User: The target is Head decoration protein, from unclassified Spirochaetota.

Target sequence: MKDQKSLIDARIAVPVTVGKASVEGNAIDRTGFEAVTIAAVIGAGAYAADKTVRTVLLESEDGIAFTEVPANKVVGDPVVADAVLGNDLVVTLGYIGDAKYTRLDYEVEGVLAADVTLYAMAVLGHPALSPVA

Starting antibody Fv, numbered sequentially along each chain: VH: EVQLVESGGGLVQPGRSLRLSCAASGFYFSLYTMHWVRQAPGKGLEWVSGIYANGDPSGYADSVKGRFTISRDNAKNSLYLQMNSLRAEDTALYYCAKYYFGGKRNSGGLDVWGQGTMVTVSS VL: DIQMTQSPSSVSASVGDRVTITCRATQGIDNYLAWYQQKPGKAPKLLIYAASSLQSGVPSRFSGSGSGTDFTLTISSLQPEDFATYYCQQNDDSPRTFGGGTKVEIK

Folding the sequences together gives this model.
């Protein structure tokens, strides 16, 4: 069976944001799903060692106090953009922890040379109720 | 739990060398700027050096330029400070610290510190 | 290099007092200033970043203000656990210099 639509839900993890500042994402409530995948975009730009954007995956039990997800609960690698990007960069991260909420932040270090575009989608999968279709 | 543990301090004679290490755990070390800060006994804090995620040094205090070299090994989650040509005024407790950049442009602070390793430079 | 001057160098105060500590930079540093608390025998603890942003877990009696060259840390009602030394640090340019510290002592 080729249908994936009935097995997932999609959420805006970070709405499209254009600027030079760090961005706090949306809290993603994973109730009813075992898996969360974040597809994050770091827009093309003139990043450098002292002018960076990094992805930070966070978790929370209450949706208020967030802490960085330990590496053993993340599939894929968070990134830091610290050199020129000629094209947009897509980063995919899987959350395999047990917390009710997850959130993706973009952290900026330094003064970016120009506005950059940052956004992300969350895909929730492996629904707890089967069949979900 | 985020932890930083310094080691490598000790008693050394002037003109000698020491290498400090800082072992990091509980966070993605390779993504963060790291700093060394020192505090002479009974004195205030002095920033020593910083290093970007990619391993490029961000700078050195004037008092240590040319003598100290900051480095990191991201595969080992370790930060280093090579201290050459040590002087009595380098006597201090040396802290390793993680830089937190909190949502404002060029604005943050050192949110996690180790307990420090003592370096004593004396004849 | 940017120099940071803190004043006063010490202050004696009672529980419940309002305490104000100032930090002045030799050139404009926008809001690129952090405040730290240090108790004897302990590592410093970040209180405030970006001049006025409170670090997670820091009580709301701590507040920071200022921009440019003149900055202030205020403790609105001093508590017994607030007796410590306080440092500012600029993060605008290398070297990332600290102020000289302000010791808050019980009267």
């Amino acid at each position: 069976m080729k249908d994936q639509k009935s097995l997932i839900d999609a959420r805006i993890a970070v709405p499209v944001t254009v600027g030079k500042a760090s961005v706090e994402g949306n809290a993603i409530d994973r109730t009813g799903f075992e898996a969360v995948t974040i597809a994050a975009v770091i827009g093309a730009g003139a990043y450098a060692a002292d002018k960076t954007v990094r992805t930070v995956l966070l978790e929370s039990e209450d949706g208020i106090a967030f802490t960085e997800v330990p590496a053993n609960k993340v599939v894929g690698d968070p990134v830091v953009a610290d050199a020129v990007l000629g094209n947009d960069l897509v980063v995919t991260l899987g959350y395999i922890g047990d917390a009710k909420y997850t959130r993706l932040d973009y952290e900026v270090e330094g003064v970016l040379a120009a506005d950059v575009t940052l956004y992300a989608m969350a895909v929730l999968g492996h629904p707890a109720l089967s069949p979900v279709a | 739990e985020v932890q930083l543990v310094e080691s490598g301090g000790g008693l050394v004679q002037p003109g000698r060398s020491l290498r400090l290490s800082c072992a990091a755990s509980g966070f993605y070390f390779s993504l963060y700027t790291m700093h060394w800060v020192r505090q002479a006994p009974g004195k205030g804090l002095e920033w020593v050096s910083g290093i970007y995620a990619n391993g490029d040094p961000s700078g050195y205090a004037d008092s240590v330029k040319g003598r100290f070299t900051i480095s990191r090994d991201n595969a080992k989650n370790s930060l280093y400070l090579q201290m050459n040509s040590l002087r009595a005024e380098d006597t201090a407790l040396y802290y390793c610290a993680k830089y937190y950049f909190g949502g404002k442009r060029n604005s943050g602070g050192l949110d996690v510190w180790g307990q420090g390793t003592m370096v004593t430079v004396s004849s | 290099d940017i120099q940071m001057t803190q004043s006063p160098s010490s202050v004696s105060a009672s529980v419940g007092d309002r305490v104000t500590i100032t930090c002045r930079a030799t050139q404009g540093i926008d809001n690129y200033l952090a405040w730290y608390q240090q108790k004897p025998g302990k590592a410093p603890k970040l209180l405030i970043y970006a001049a006025s942003s409170l670090q997670s877990g820091v009580p709301s009696r701590f507040s920071g203000s200022g921009s440019g060259t003149d900055f202030t840390l205020t403790i609105s009602s001093l508590q017994p656990e607030d007796f410590a030394t306080y440092y500012c640090q600029q993060n605008d340019d290398s070297p990332r210099t600290f102020g000289g510290g302000t010791k808050v002592e019980i009267k």

Model: Every structure and every effect on binding here is a model's prediction, not a measurement.

User: With H: and L: marking the antibody's chains and target residues unprefixed, how would Y to M at position H:28 change the interaction?

Model: It is predicted to weaken it. In CDR-H1, H:Y28 rests against A71 and P78, while the methionine variant cannot be placed confidently. A flat ring probably suits that proline better than a flexible chain.

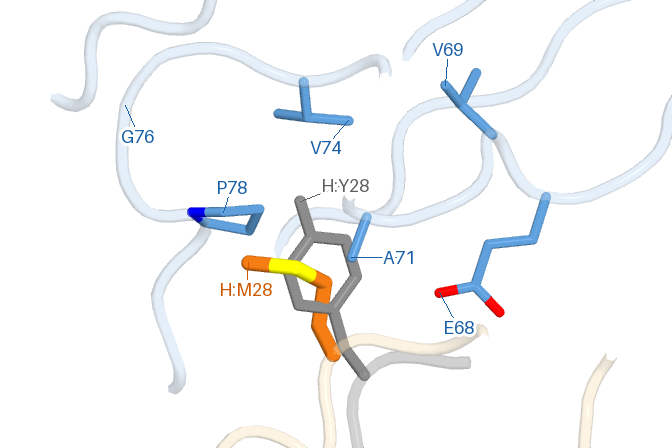
Y to M at H:28 near A71 and P78, with the old side chain gray, the new orange and target residues blue. Dashes in these pictures mark polar contacts in a single prediction; a bond that most other predictions lack is treated as absent in the text.

User: How should G to Q at position H:103 rank against the baseline, meaning the best design so far?

Model: Below it in predicted binding. H:G103, in CDR-H3, only grazes S22, and glutamine leaves the pose uncertain. The loop may need glycine's small size or flexibility.

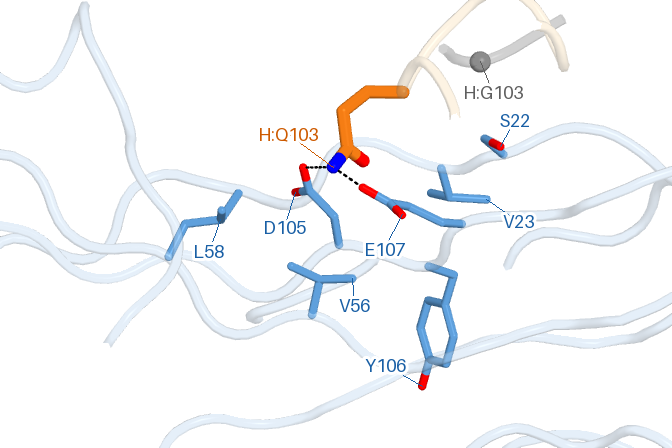
G to Q at H:103, with S22, V23 and E107.

User: Would R to H at position H:105 bind weaker or stronger?

Model: Stronger, the model predicts, so this becomes the baseline. The CDR-H3 arginine brushes G110 and V111, whereas histidine brushes S22. Such faint contacts don't explain the gain.

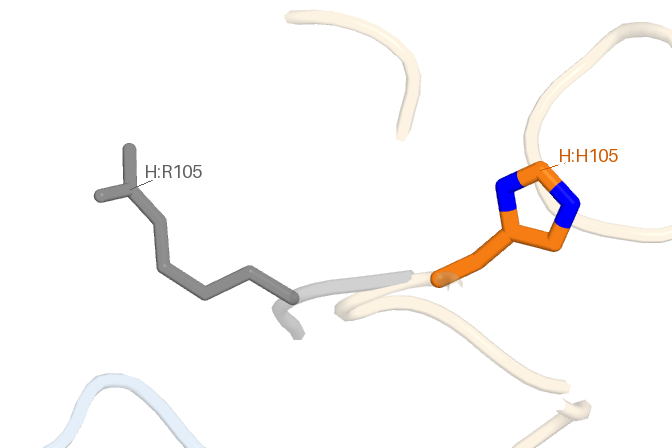
R to H at H:105, the old binder overlaid on the new pose, with no target residue close enough to draw.

User: After G to F at position H:102, how well does the antibody bind?

Model: Far less well, by prediction. H:G102 has no steady target contact, yet phenylalanine yields no reliable pose. The glycine may matter for shaping CDR-H3.

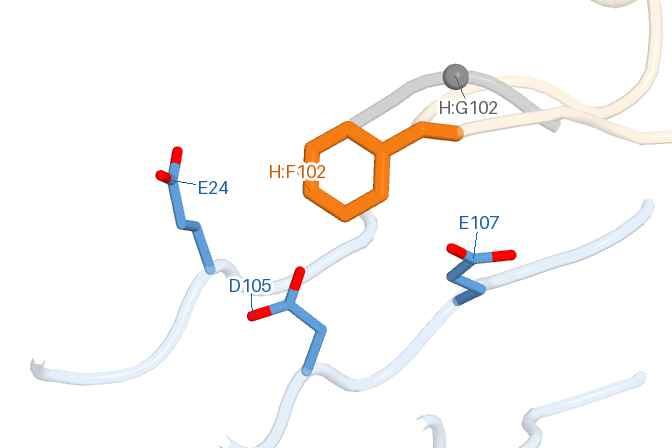
G to F at H:102, with E24, D105 and E107.

User: True or false: S to R at position L:53 binds less tightly than the baseline.

Model: False; predicted binding is roughly equal, and the baseline stays. Neither residue at this CDR-L2 position steadily touches the target. Elsewhere, H:Y52 gains E109, H:D56 gains A49 and H:F101 trades V108 for R54, to no clear benefit.

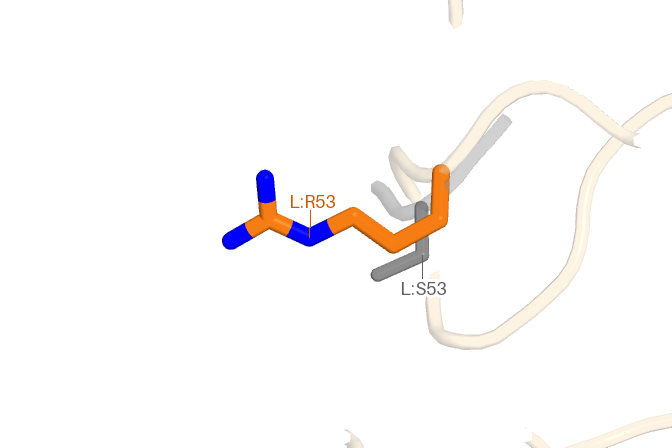
S to R at L:53, with no target residue close enough to draw.

User: What would T to V at position H:33 do to the interaction?

Model: It would weaken it greatly, according to the model. H:T33 in CDR-H1 hydrogen-bonds to E109, and the valine variant has no trustworthy pose. Valine is similar in shape but lacks the hydroxyl, which suggests that bond is important.

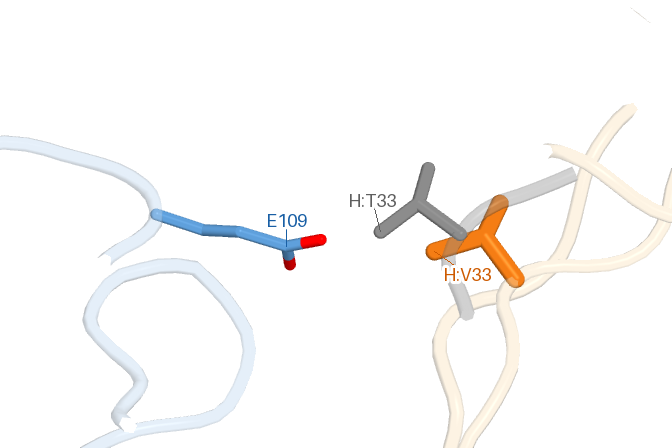
T to V at H:33, with E109.

User: Where should F to L at position H:27 rank?

Model: Level with the baseline in predicted binding, so it isn't kept. Both residues merely skim E68, suggesting this CDR-H1 position can do without a ring. H:Y28 gains a hydrogen bond to the G76 backbone, H:Y52 meets E109 and H:F101 meets R54, without changing the ranking.

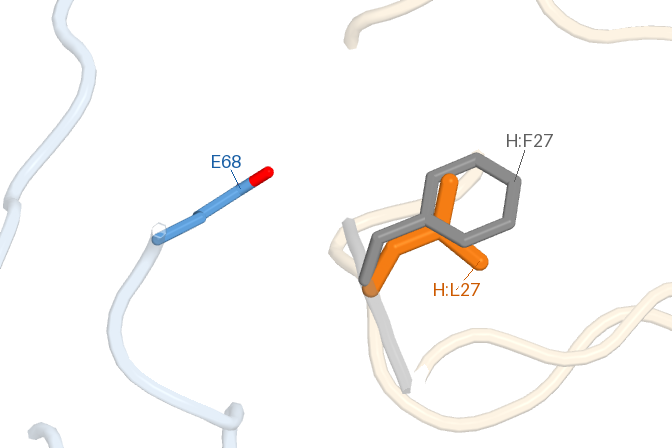
F to L at H:27, with E68.

User: Would Y to H at position H:32 bind weaker or stronger?

Model: Much weaker, the prediction says. H:Y32 in CDR-H1 lies against R54 and hydrogen-bonds to E68; with histidine, the pose is in doubt. The shorter side chain probably cannot serve both partners.

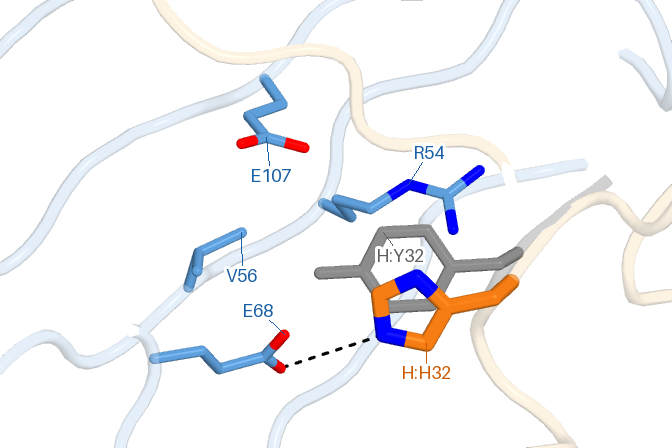
Y to H at H:32, with R54 and E68.

User: How well does it bind after N to S at position H:54?

Model: Better than before, as modelled, and the mutation is carried forward. In this baseline, the CDR-H2 asparagine only grazes A49 and D82, while serine sits against A49. H:D56 also gains A49, and H:K104 gains E24. A smaller residue may let the loop settle closer.

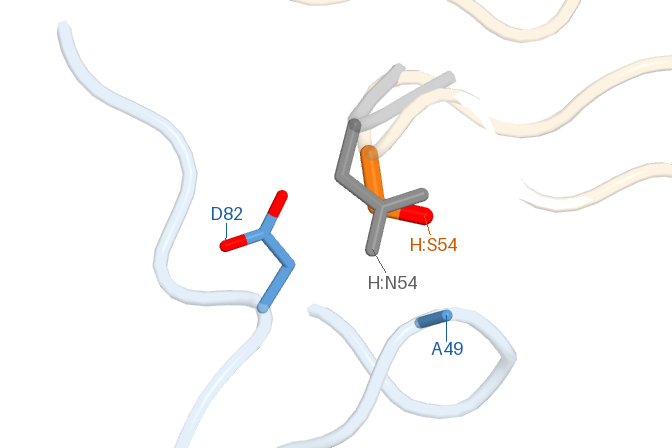
N to S at H:54, with A49 and D82.

User: True or false: on this baseline, G to F at position H:102 binds less tightly.

Model: True, far less tightly in the prediction. The glycine now brushes S22, and phenylalanine again gives no dependable pose. A bulky ring seems ill-suited here in either background.

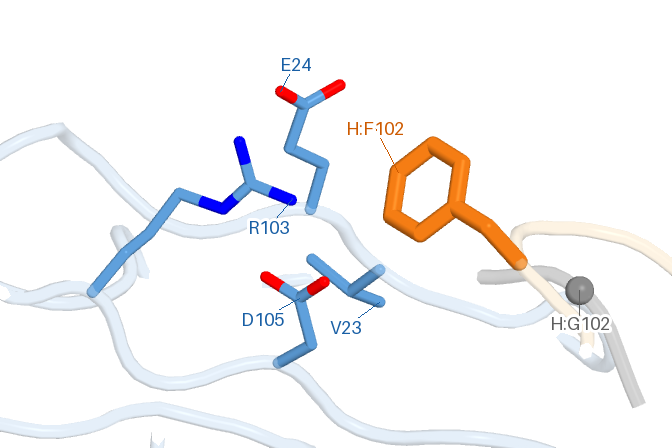
G to F at H:102, with V23, E24 and R103.

User: How would K to T at position H:104 change the interaction?

Model: It is expected to weaken it. H:K104 in CDR-H3 lies against E24, whereas threonine meets A21, and H:H105 gains V111. Losing a long, positive side chain near this acidic loop may contribute.

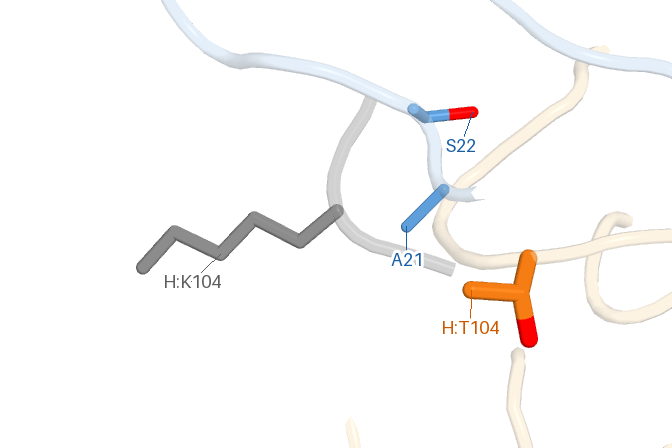
K to T at H:104, the old binder overlaid on the new pose, with A21 and S22.

User: How should Y to K at position H:32 rank?

Model: Far below the baseline in predicted binding. Tyrosine contacts both R54 and E68, but the lysine variant finds no convincing pose. Lysine could pair with E68, yet it lacks the ring and would bring positive charge near R54.

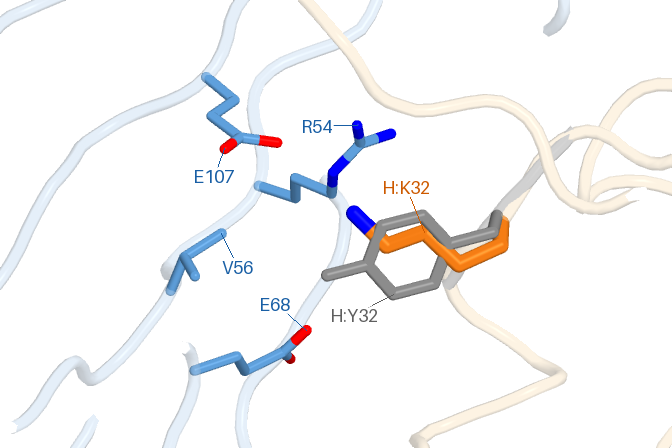
Y to K at H:32, the variant overlaid on the earlier pose, with R54 and E68.

User: Would F to V at position H:101 bind weaker or stronger?

Model: Stronger, by prediction, making it the new baseline. Phenylalanine covers V108 and E109, while valine keeps only E109. Further along CDR-H3, the H:H105 backbone gains two hydrogen bonds to S22, one to its backbone, and H:N106 settles against G110. H:G103 loses its backbone bond to S22, and H:K104 leaves E24. The smaller side chain may let the loop seat itself better.

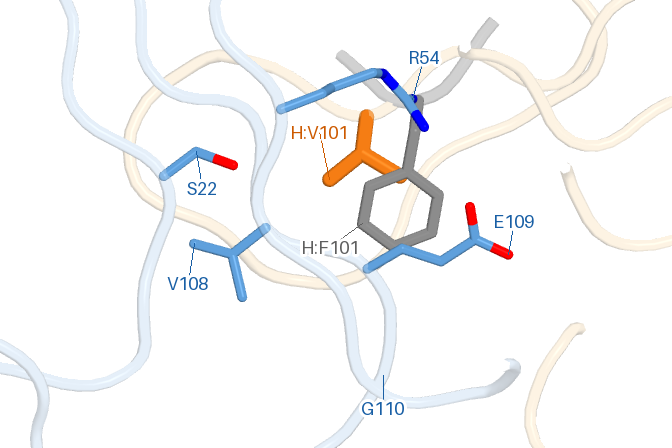
F to V at H:101, with S22, V108 and E109.

User: On this baseline, how well does it bind after K to T at position H:104?

Model: Less well, in the model. Lysine now only brushes A21 and S22, so a lost E24 contact cannot explain both results. Threonine again presses on A21. H:H105 gives up both S22 bonds for contact with G110 and V111, H:G103 regains its S22 bond, and H:N106 loses its packing against G110. In both backgrounds, threonine seems to shift the loop unfavorably.

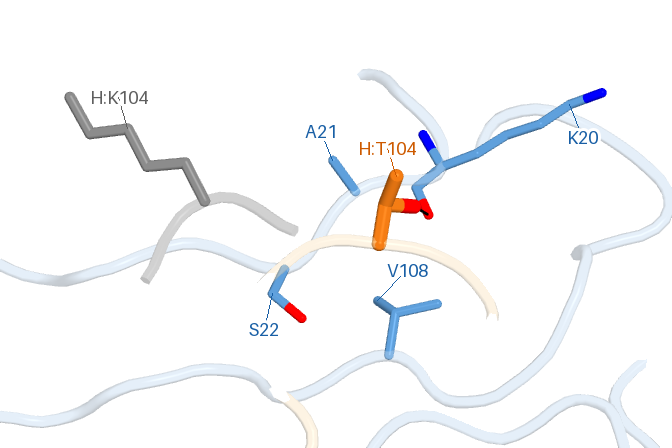
K to T at H:104, the old binder overlaid on the new pose, with K20, A21 and S22.

User: True or false: L to Y at position H:31 binds less tightly.

Model: True, and the predicted loss is large. H:L31 in CDR-H1 nestles against P78, V79 and V80 while its backbone hydrogen-bonds to R54. With tyrosine the pose is unreliable; its larger, polar-tipped ring may not fit this hydrophobic patch.

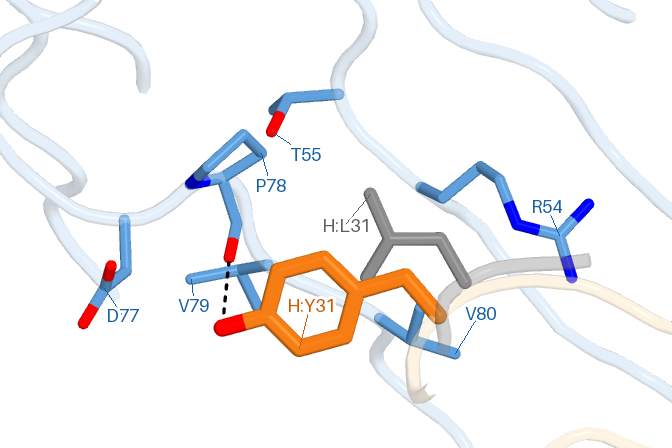
L to Y at H:31, with R54, P78, V79 and V80.

User: How would Y to I at position H:32 change the interaction?

Model: The model has it weakening sharply. Tyrosine leans on R54 and E68 and hydrogen-bonds to the latter, while isoleucine leaves the pose unresolved. Like histidine and lysine, it lacks the combination of ring and far-reaching hydroxyl that this site appears to need.

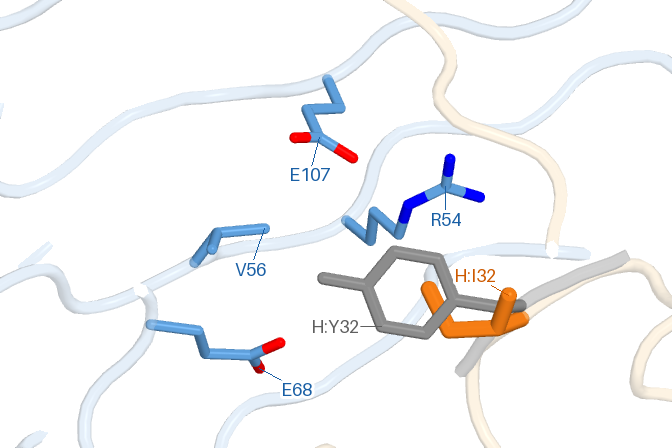
Y to I at H:32, the variant overlaid on the earlier pose, with R54 and E68.

User: Which design is best overall, and what does this target want?

Model: The best carries R to H at position H:105, N to S at position H:54 and F to V at position H:101. It is predicted to bind far better than the start, with a confidently modelled interface.

Its sequence: VH: EVQLVESGGGLVQPGRSLRLSCAASGFYFSLYTMHWVRQAPGKGLEWVSGIYASGDPSGYADSVKGRFTISRDNAKNSLYLQMNSLRAEDTALYYCAKYYVGGKHNSGGLDVWGQGTMVTVSS VL: DIQMTQSPSSVSASVGDRVTITCRATQGIDNYLAWYQQKPGKAPKLLIYAASSLQSGVPSRFSGSGSGTDFTLTISSLQPEDFATYYCQQNDDSPRTFGGGTKVEIK

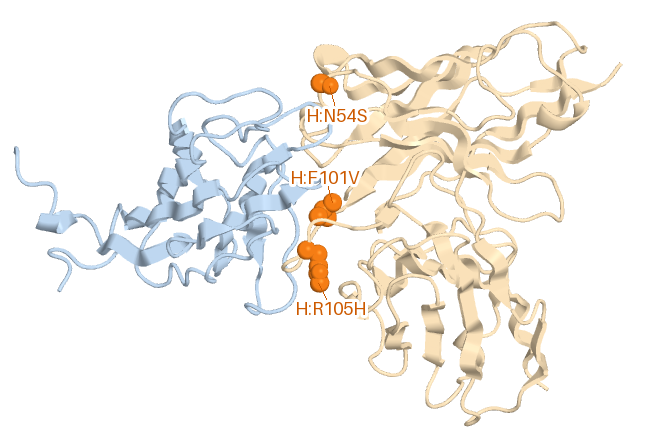
The final complex, with the target pale blue, the binder pale orange and the mutated side chains as orange spheres.

The predictions favor keeping the CDR-H1 contacts: an aromatic ring at H:28 for A71 and P78, leucine at H:31 for the P78 to V80 patch, tyrosine at H:32 for R54 and E68, and a hydroxyl at H:33 for E109.

They favor smaller residues at H:54 and H:101, histidine at H:105, whose backbone bonds to S22, and lysine over threonine at H:104. Other contacts are present but untested by mutation: H:Y52 and H:D56 around A49, H:Y99 on E109, H:N106 on V108 and G110, and L:Y32 on V111.

The modelled results argue against replacing H:Y32, removing the H:33 hydroxyl, enlarging H:31, or putting large side chains in place of the glycines at H:102 and H:103. The mutations tried at H:27 and L:53 make little predicted difference.